# Designing a minibinder against HPr

The target is the phosphocarrier protein HPr from Oscillospiraceae. Its site is a largely helical surface, with a hydrophobic patch bordered by positively charged side chains.

Target sequence: MIQFDHIVQDPEGLHARPAGKLVKFAQACSSEIRILSGEKSASAKKLFAVMGLGIKRGDTITLLVEGENENPDCEKLKAFCKESI

Starting binder, 70 residues: DALEKLKKAFLKIIEENKGGSIEEILKAAVKFEDKVEEVAKKEKGASAEIVEKMLDYMIDFAEDYIDKRW

The two are predicted to dock like this:
């Protein structure tokens, strides 16, 4: 399992379009990907679960990546977060 | 086809929860997402395409319906 923190930059937070981009990316990964925000967590592969976290611009989230491909998937996810959310 | 059945089921769940809070609608939608995954696992060969198209549909719905109510 690998984890890292990301500060959400998208002006809409994780609303439908940014959340949808993340979910599409995560569904292409074989690893499990979870998002932690405060006391809440959700699979990054589930659109409405991600939206339900209520994440806003400037919030710090923790990404957890676990699987046989966790190392390459985590590196791609870090780049995705930096570029897209 | 399977995609249209999923769309109809999704809209029915939304309609059934329309009088509830946004939190209630999201909770019902999360449960629906779990069912999509189960259906996709049973439909060999086409499951990835169905899931992707259903995801696109749900993203568009969320932008039009849920984001405007938040």
């Amino acid at each position: 399992m690998i984890q890292f923190d990301h500060i959400v930059q998208d002006p809409e937070g994780l609303h439908a379009r940014p959340a949808g981009k993340l979910v599409k990316f995560a569904q292409a990964c074989s690893s499990e990907i979870r998002i932690l925000s405060g006391e809440k967590s959700a699979s990054a592969k589930k659109l409405f679960a991600v939206m339900g976290l209520g994440i806003k611009r400037g919030d710090t989230i923790t990404l957890l990546v676990e699987g046989e491909n966790e190392n390459p998937d985590c590196e791609k996810l870090k780049a995705f977060c930096k570029e897209s959310i | 086809d399977a995609l249209e059945k999923l769309k109809k089921a999704f809209l029915k769940i939304i309609e059934e929860n329309k009088g509830g809070s946004i939190e209630e609608i999201l909770k019902a939608a999360v449960k629906f997402e779990d069912k999509v995954e189960e259906v996709a696992k049973k439909e060999k060969g086409a499951s990835a395409e169905i899931v992707e198209k259903m995801l696109d549909y749900m993203i568009d719905f969320a932008e039009d319906y849920i984001d405007k109510r938040w």

Binder helices 2 and 3 cover the target's Leu47, Phe48 and Met51, while acidic binder residues meet the target's Arg17, Lys24 and Lys46. All structures and effects of sequence changes are inferred from computed models of the interface, not measured. Each round alters the baseline, the best design so far, and is compared with it.

## The hydrophobic patch and its border

Round 1 combines Ile59Lys and Ala62Leu, and is predicted to diminish binding greatly. In the baseline, binder Ile59 rests against target Gly20, Lys24 and Leu47, and binder Ala62 against target Met51. The variant cannot be placed reliably on the target. Charge repulsion at 59 or crowding at 62 could be responsible, but the two changes are not separated.

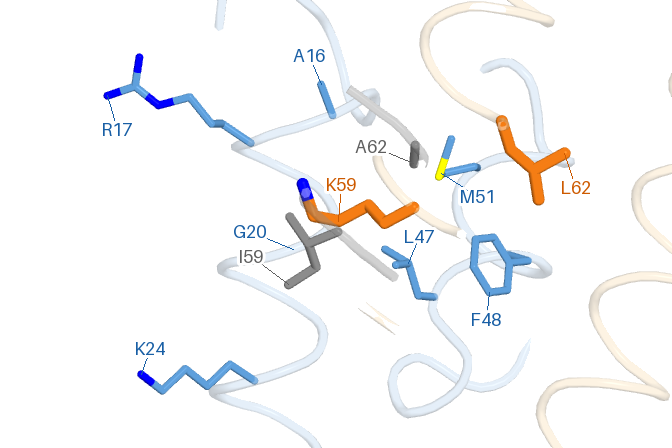
Ile59Lys and Ala62Leu, with old side chains in gray, new ones in orange, and target residues including Lys24, Leu47 and Met51 in blue. Only one of the repeated predictions is pictured each time, with dashes for its possible hydrogen bonds; some don't hold up in repeat predictions, and the text doesn't count them.

Round 2, Ala29Tyr, is computed to be about neutral, so the baseline stays. Both side chains touch target Phe48 from helix 2. Elsewhere, binder Asp67 gains a hydrogen bond to target His15, while binder Ile66 loses contact with Phe48.

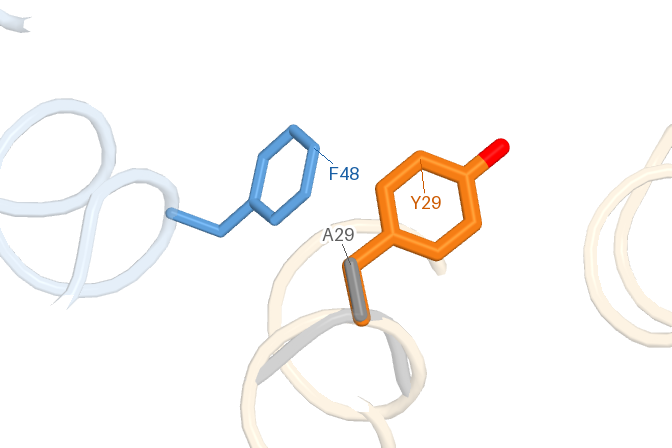
Ala29Tyr beside target Phe48.

In round 3, Ile59Thr is predicted to be harmless but no help, and is not kept. On helix 3, the smaller threonine trades isoleucine's contacts for target Arg17, and binder Glu52 forms a salt bridge with target Lys24. Lost packing between the binder's C-terminal end and target His15 and Phe48 may offset that gain.

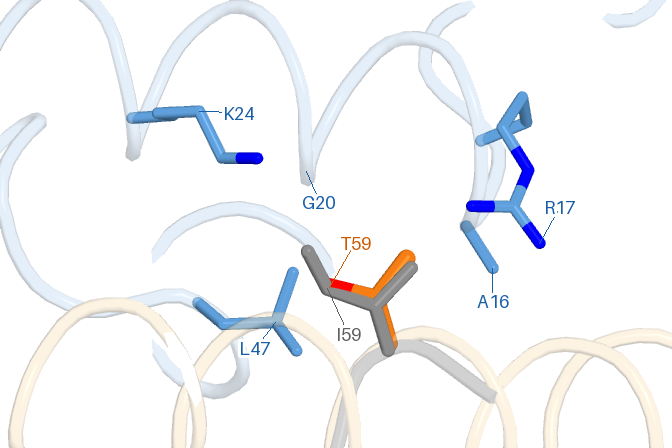
Ile59Thr with target Arg17, Gly20, Lys24 and Leu47.

Round 4 pairs Ala29Tyr with Val51Arg. The pair is predicted to boost binding and becomes the baseline. The contacts change as in round 2, and binder residue 51, on helix 3, only grazes target Gln27 as either valine or arginine. Since tyrosine alone is neutral, the arginine appears to contribute, at least alongside it, though the contacts do not show how.

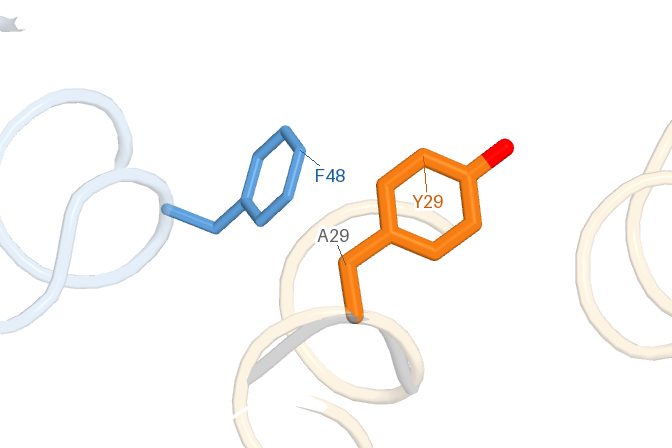
Ala29Tyr, one of the paired changes, with target Phe48.

Tyr29Arg, in round 5, is computed to be strongly unfavorable. Arginine still reaches target Phe48, and binder Leu26 and Ile66 even gain contacts with target Met51 and Phe48, respectively. The contacts alone do not explain the drop; a plausible cost is placing a positive charge beside a hydrophobic ring on an already basic surface.

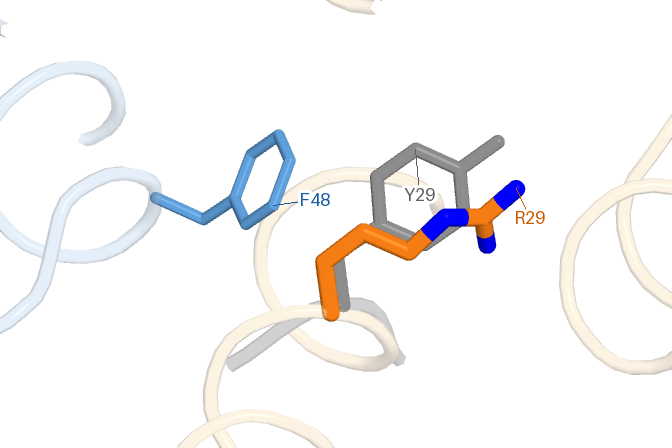
Tyr29Arg next to target Phe48.

Round 6 tries Glu33Ile, which is predicted to be very harmful. From helix 2, binder Glu33 lies along target Lys46, Leu47 and Phe48 and hydrogen bonds to the backbone of the latter two. Isoleucine's side chain cannot make such bonds, which may be why the model finds no dependable placement for this variant.

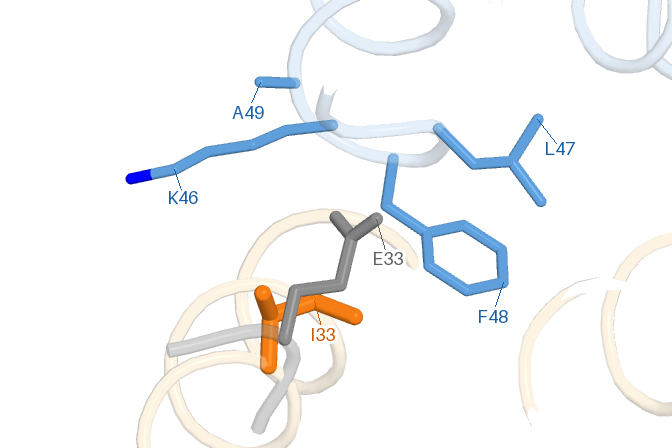
Glu33Ile with target Lys46, Leu47, Phe48 and Ala49.

Round 7, Tyr29Asp, is predicted to diminish binding. Aspartate stays in contact with target Phe48, and binder Ile66 returns to that ring. With both charges faring worse than tyrosine, the position seems to prefer an uncharged residue. The site's positive charge may explain why aspartate costs less than arginine.

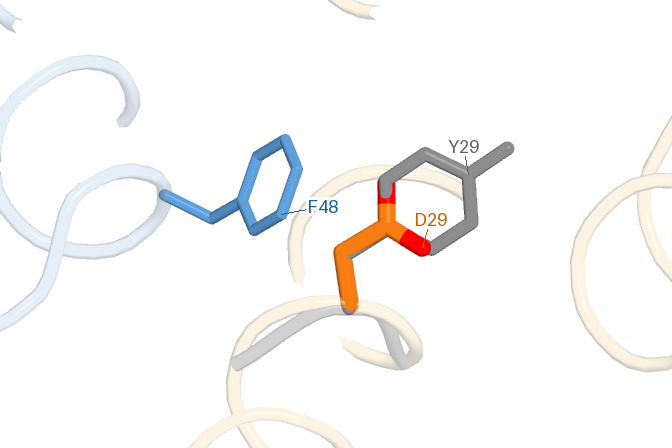
Tyr29Asp beside target Phe48.

In round 8, Ile59Thr, now alongside binder Tyr29 and Arg51, is computed to be favorable and is carried forward. Threonine keeps the contact with target Arg17 that isoleucine has in this baseline, and gives up target Gly20, Lys24 and Leu47. Binder Glu52 again pairs with Lys24. Unlike in round 3, the packing against target His15 survives, which may account for the different outcome.

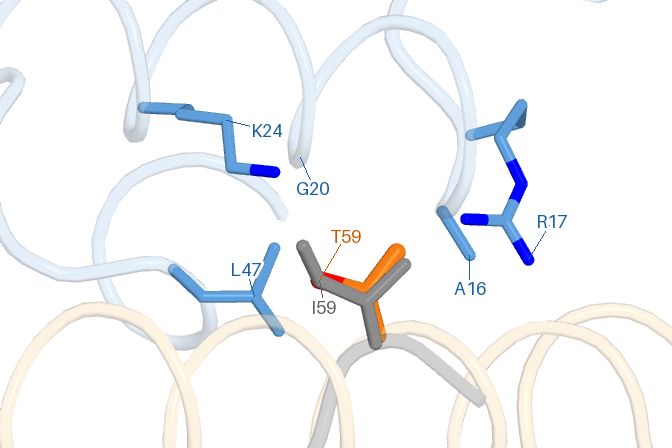
Ile59Thr among target Ala16, Arg17, Gly20, Lys24 and Leu47.

Val30Leu is predicted to be harmful in round 9. Valine on helix 2 sits against target Phe48 and Ala49, whereas leucine touches target Lys46 and Ala49 and leaves the ring. The longer side chain probably fits this close approach poorly.

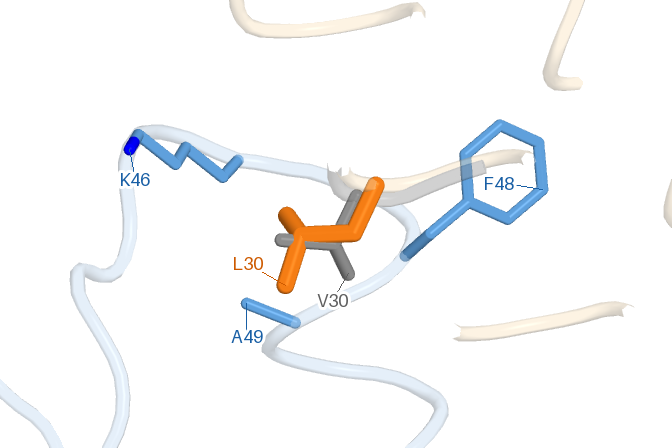
Val30Leu with target Lys46, Phe48 and Ala49.

## Along binder helix 3

Round 10 brings Ala62Met, computed to be highly unfavorable. Methionine keeps alanine's contact with target Met51 and adds target Phe48. However, binder Asp67 loses its packing and backbone hydrogen bond with target Ala16, and binder Trp70 leaves Met51. The added bulk may lever the end of the helix away from the target.

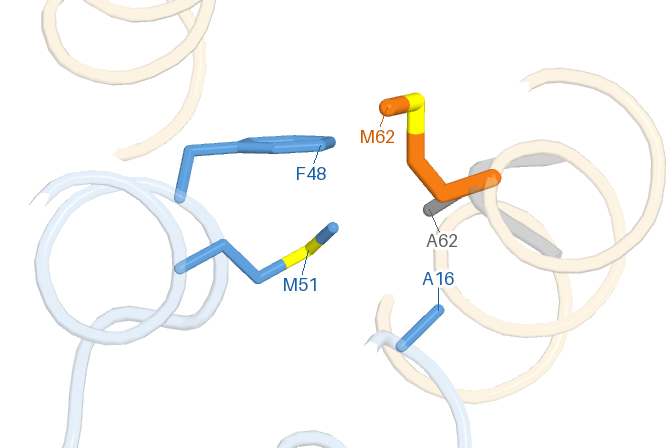
Ala62Met with target Ala16, Phe48 and Met51.

In round 11, Leu55Phe is predicted to diminish binding sharply. Leucine nestles against target Val23, Lys24 and Leu47; phenylalanine exchanges Leu47 for target Gly20 and Gln27. Despite some new packing elsewhere, the salt bridges from binder Glu52 to target Lys24 and from binder Asp60 to target Arg17 disappear. The ring seems to disturb how the helix sits.

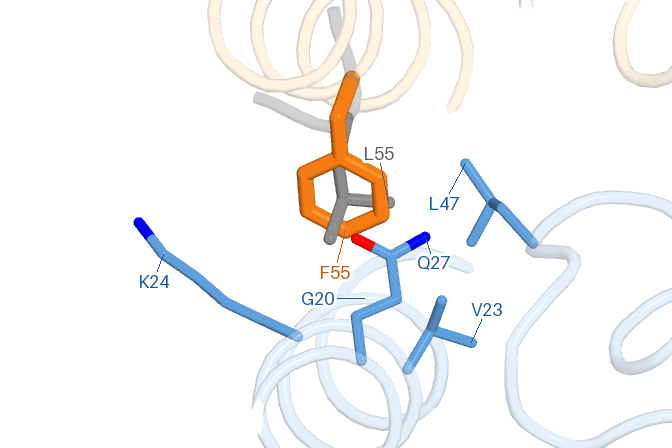
Leu55Phe among target Gly20, Val23, Lys24, Gln27 and Leu47.

Round 12, Glu63Leu, is predicted to be very harmful. The glutamate's salt bridge with target Arg17 gives way to a leucine contact with target Gly20. The binder shifts, gaining some contacts but losing others, including the bridge from its Glu52 to target Lys24. This suggests that the charge pair at 63 helps set its position.

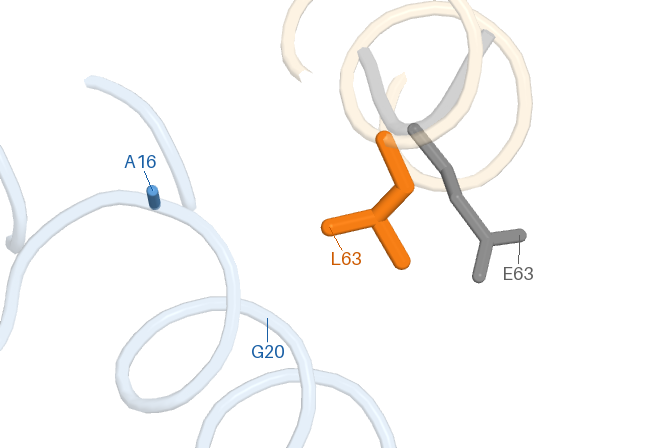
Glu63Leu near target Ala16 and Gly20, with the old binder laid onto the new pose.

## The polar contacts around the patch

Glu33Gln, in round 13, is computed to be strongly unfavorable. Glutamine keeps the same packing and the same hydrogen bonds to the backbone of target Leu47 and Phe48, so the contacts offer no explanation. The likely difference is charge: a carboxylate generally accepts stronger hydrogen bonds from backbone NH groups, and would also complement nearby target Lys46.

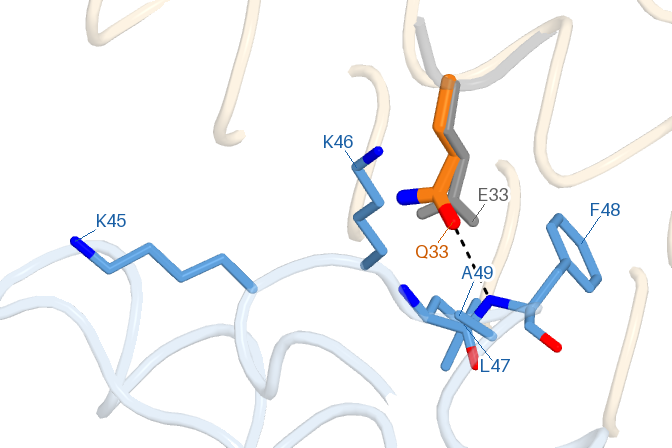
Glu33Gln beside the target stretch from Lys45 to Ala49.

Round 14 tests Glu63Trp, which is predicted to diminish binding greatly. Tryptophan leans on target Arg17 but cannot form a salt bridge. Binder Thr59 also loses Arg17, and binder Ile66 moves from target Met51 to Phe48. Aromatic contact appears to be a poor substitute for the charge pair.

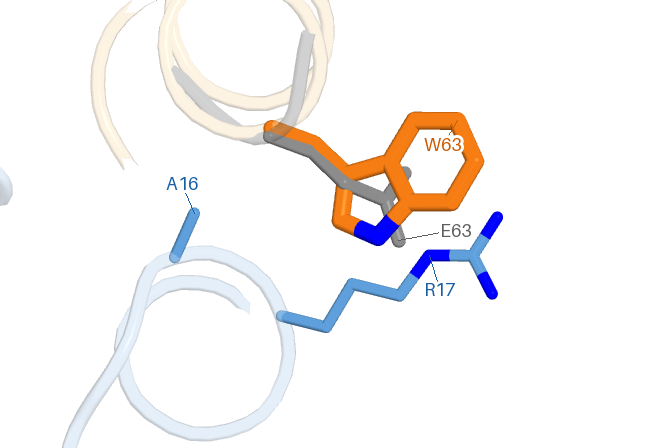
Glu63Trp with target Ala16 and Arg17.

In round 15, Tyr29Val and Glu63Gln together are predicted to be very harmful. Valine still touches target Phe48, while glutamine replaces the salt bridge to target Arg17 with a hydrogen bond, and binder Thr59 loses that arginine. A need for negative charge would fit every replacement at 63, but the valine may share the blame here.

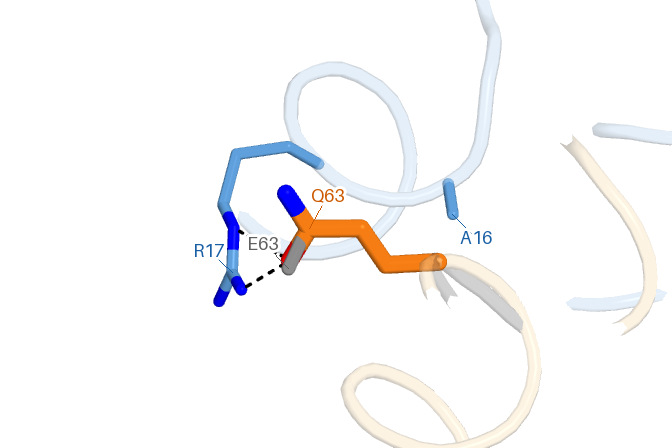
Glu63Gln, one of the paired changes, with target Ala16 and Arg17.

## Binder helices 2 and 1

Round 16, Val30Ala, is predicted to be helpful and joins the baseline. Alanine retains contact with target Phe48 and Ala49, while binder Leu26 gains target Met51 and Gly52, and binder Trp70 gains target Leu14. Taken with the leucine result, this suggests that a small side chain at 30 lets helix 2 settle closer.

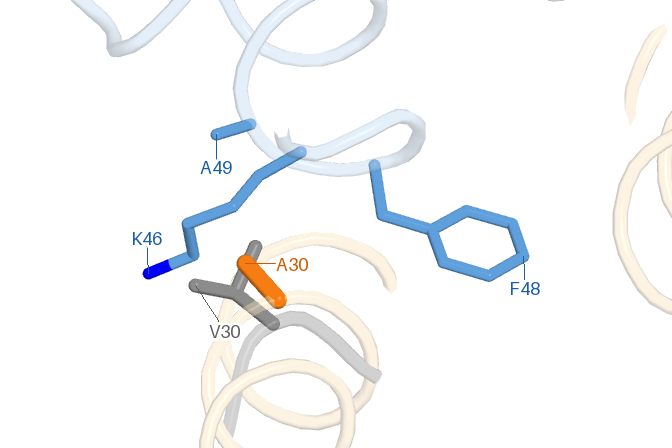
Val30Ala with target Lys46, Phe48 and Ala49.

In round 17, Ile14Ala is computed to be unfavorable and is dropped. Neither residue at this helix 1 position contacts the target consistently, yet binder Trp70 loses touch with target Gly54. The effect is presumably indirect, perhaps through looser packing within the binder.

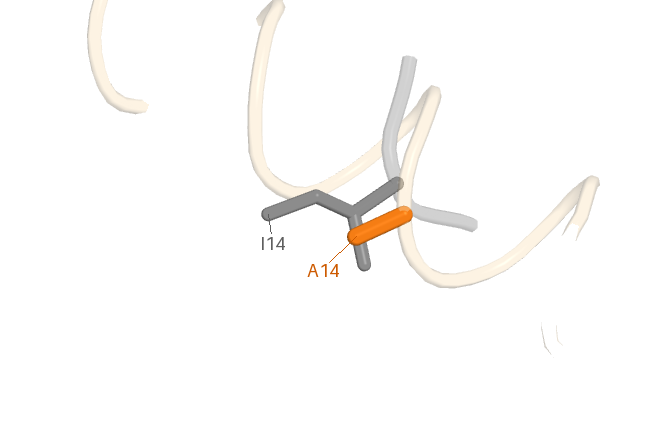
Ile14Ala, with no target residue close enough to be drawn.

## The whole interface

The best design is the round 16 baseline, carrying Ala29Tyr, Val30Ala, Val51Arg and Ile59Thr. Together these changes are predicted to boost binding greatly over the start, and the interface is modelled with confidence.

Final sequence: DALEKLKKAFLKIIEENKGGSIEEILKAYAKFEDKVEEVAKKEKGASAEIREKMLDYMTDFAEDYIDKRW

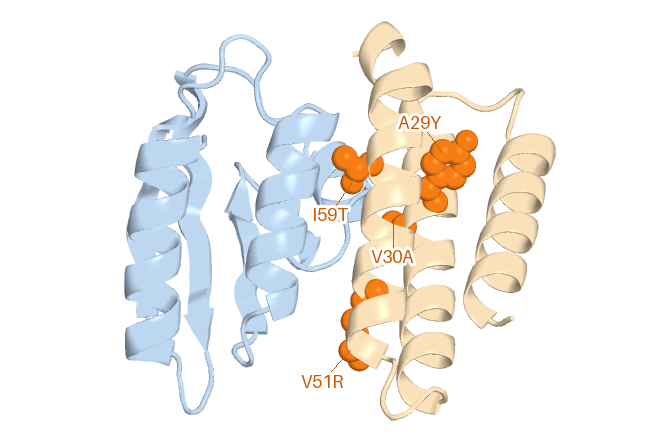
The final complex, with the target in pale blue, the binder in pale orange, and side chains that differ from the start as orange spheres.

The predictions favor a binder that surrounds target Phe48 and Met51 with uncharged, mostly hydrophobic side chains and meets the border with acids. Binder Phe10, Leu26, Tyr29, Ala30 and Met58 enclose Phe48, while binder Leu26, Ala62, Ile66 and Trp70 cover Met51. The best-supported polar requirements are glutamate at binder position 33, for the backbone of target Leu47 and Phe48, and at 63, for target Arg17. Other binder acids make modelled contacts but are untested: Asp34 with target Lys46, Glu52 and Asp56 with target Lys24, Asp60 with target Arg17, and Asp67 with target His15 and Ala16.

The predictions also favor modest size where the binder lies close to the target: alanine at 30 and 62, leucine at 55, and threonine at 59 once Tyr29 and Arg51 are present. They argue against extra bulk at binder positions 30, 55 and 62, a charge at 29, loss of the charge at 33 or 63, and trimming binder Ile14, even though it makes no lasting contact with the target.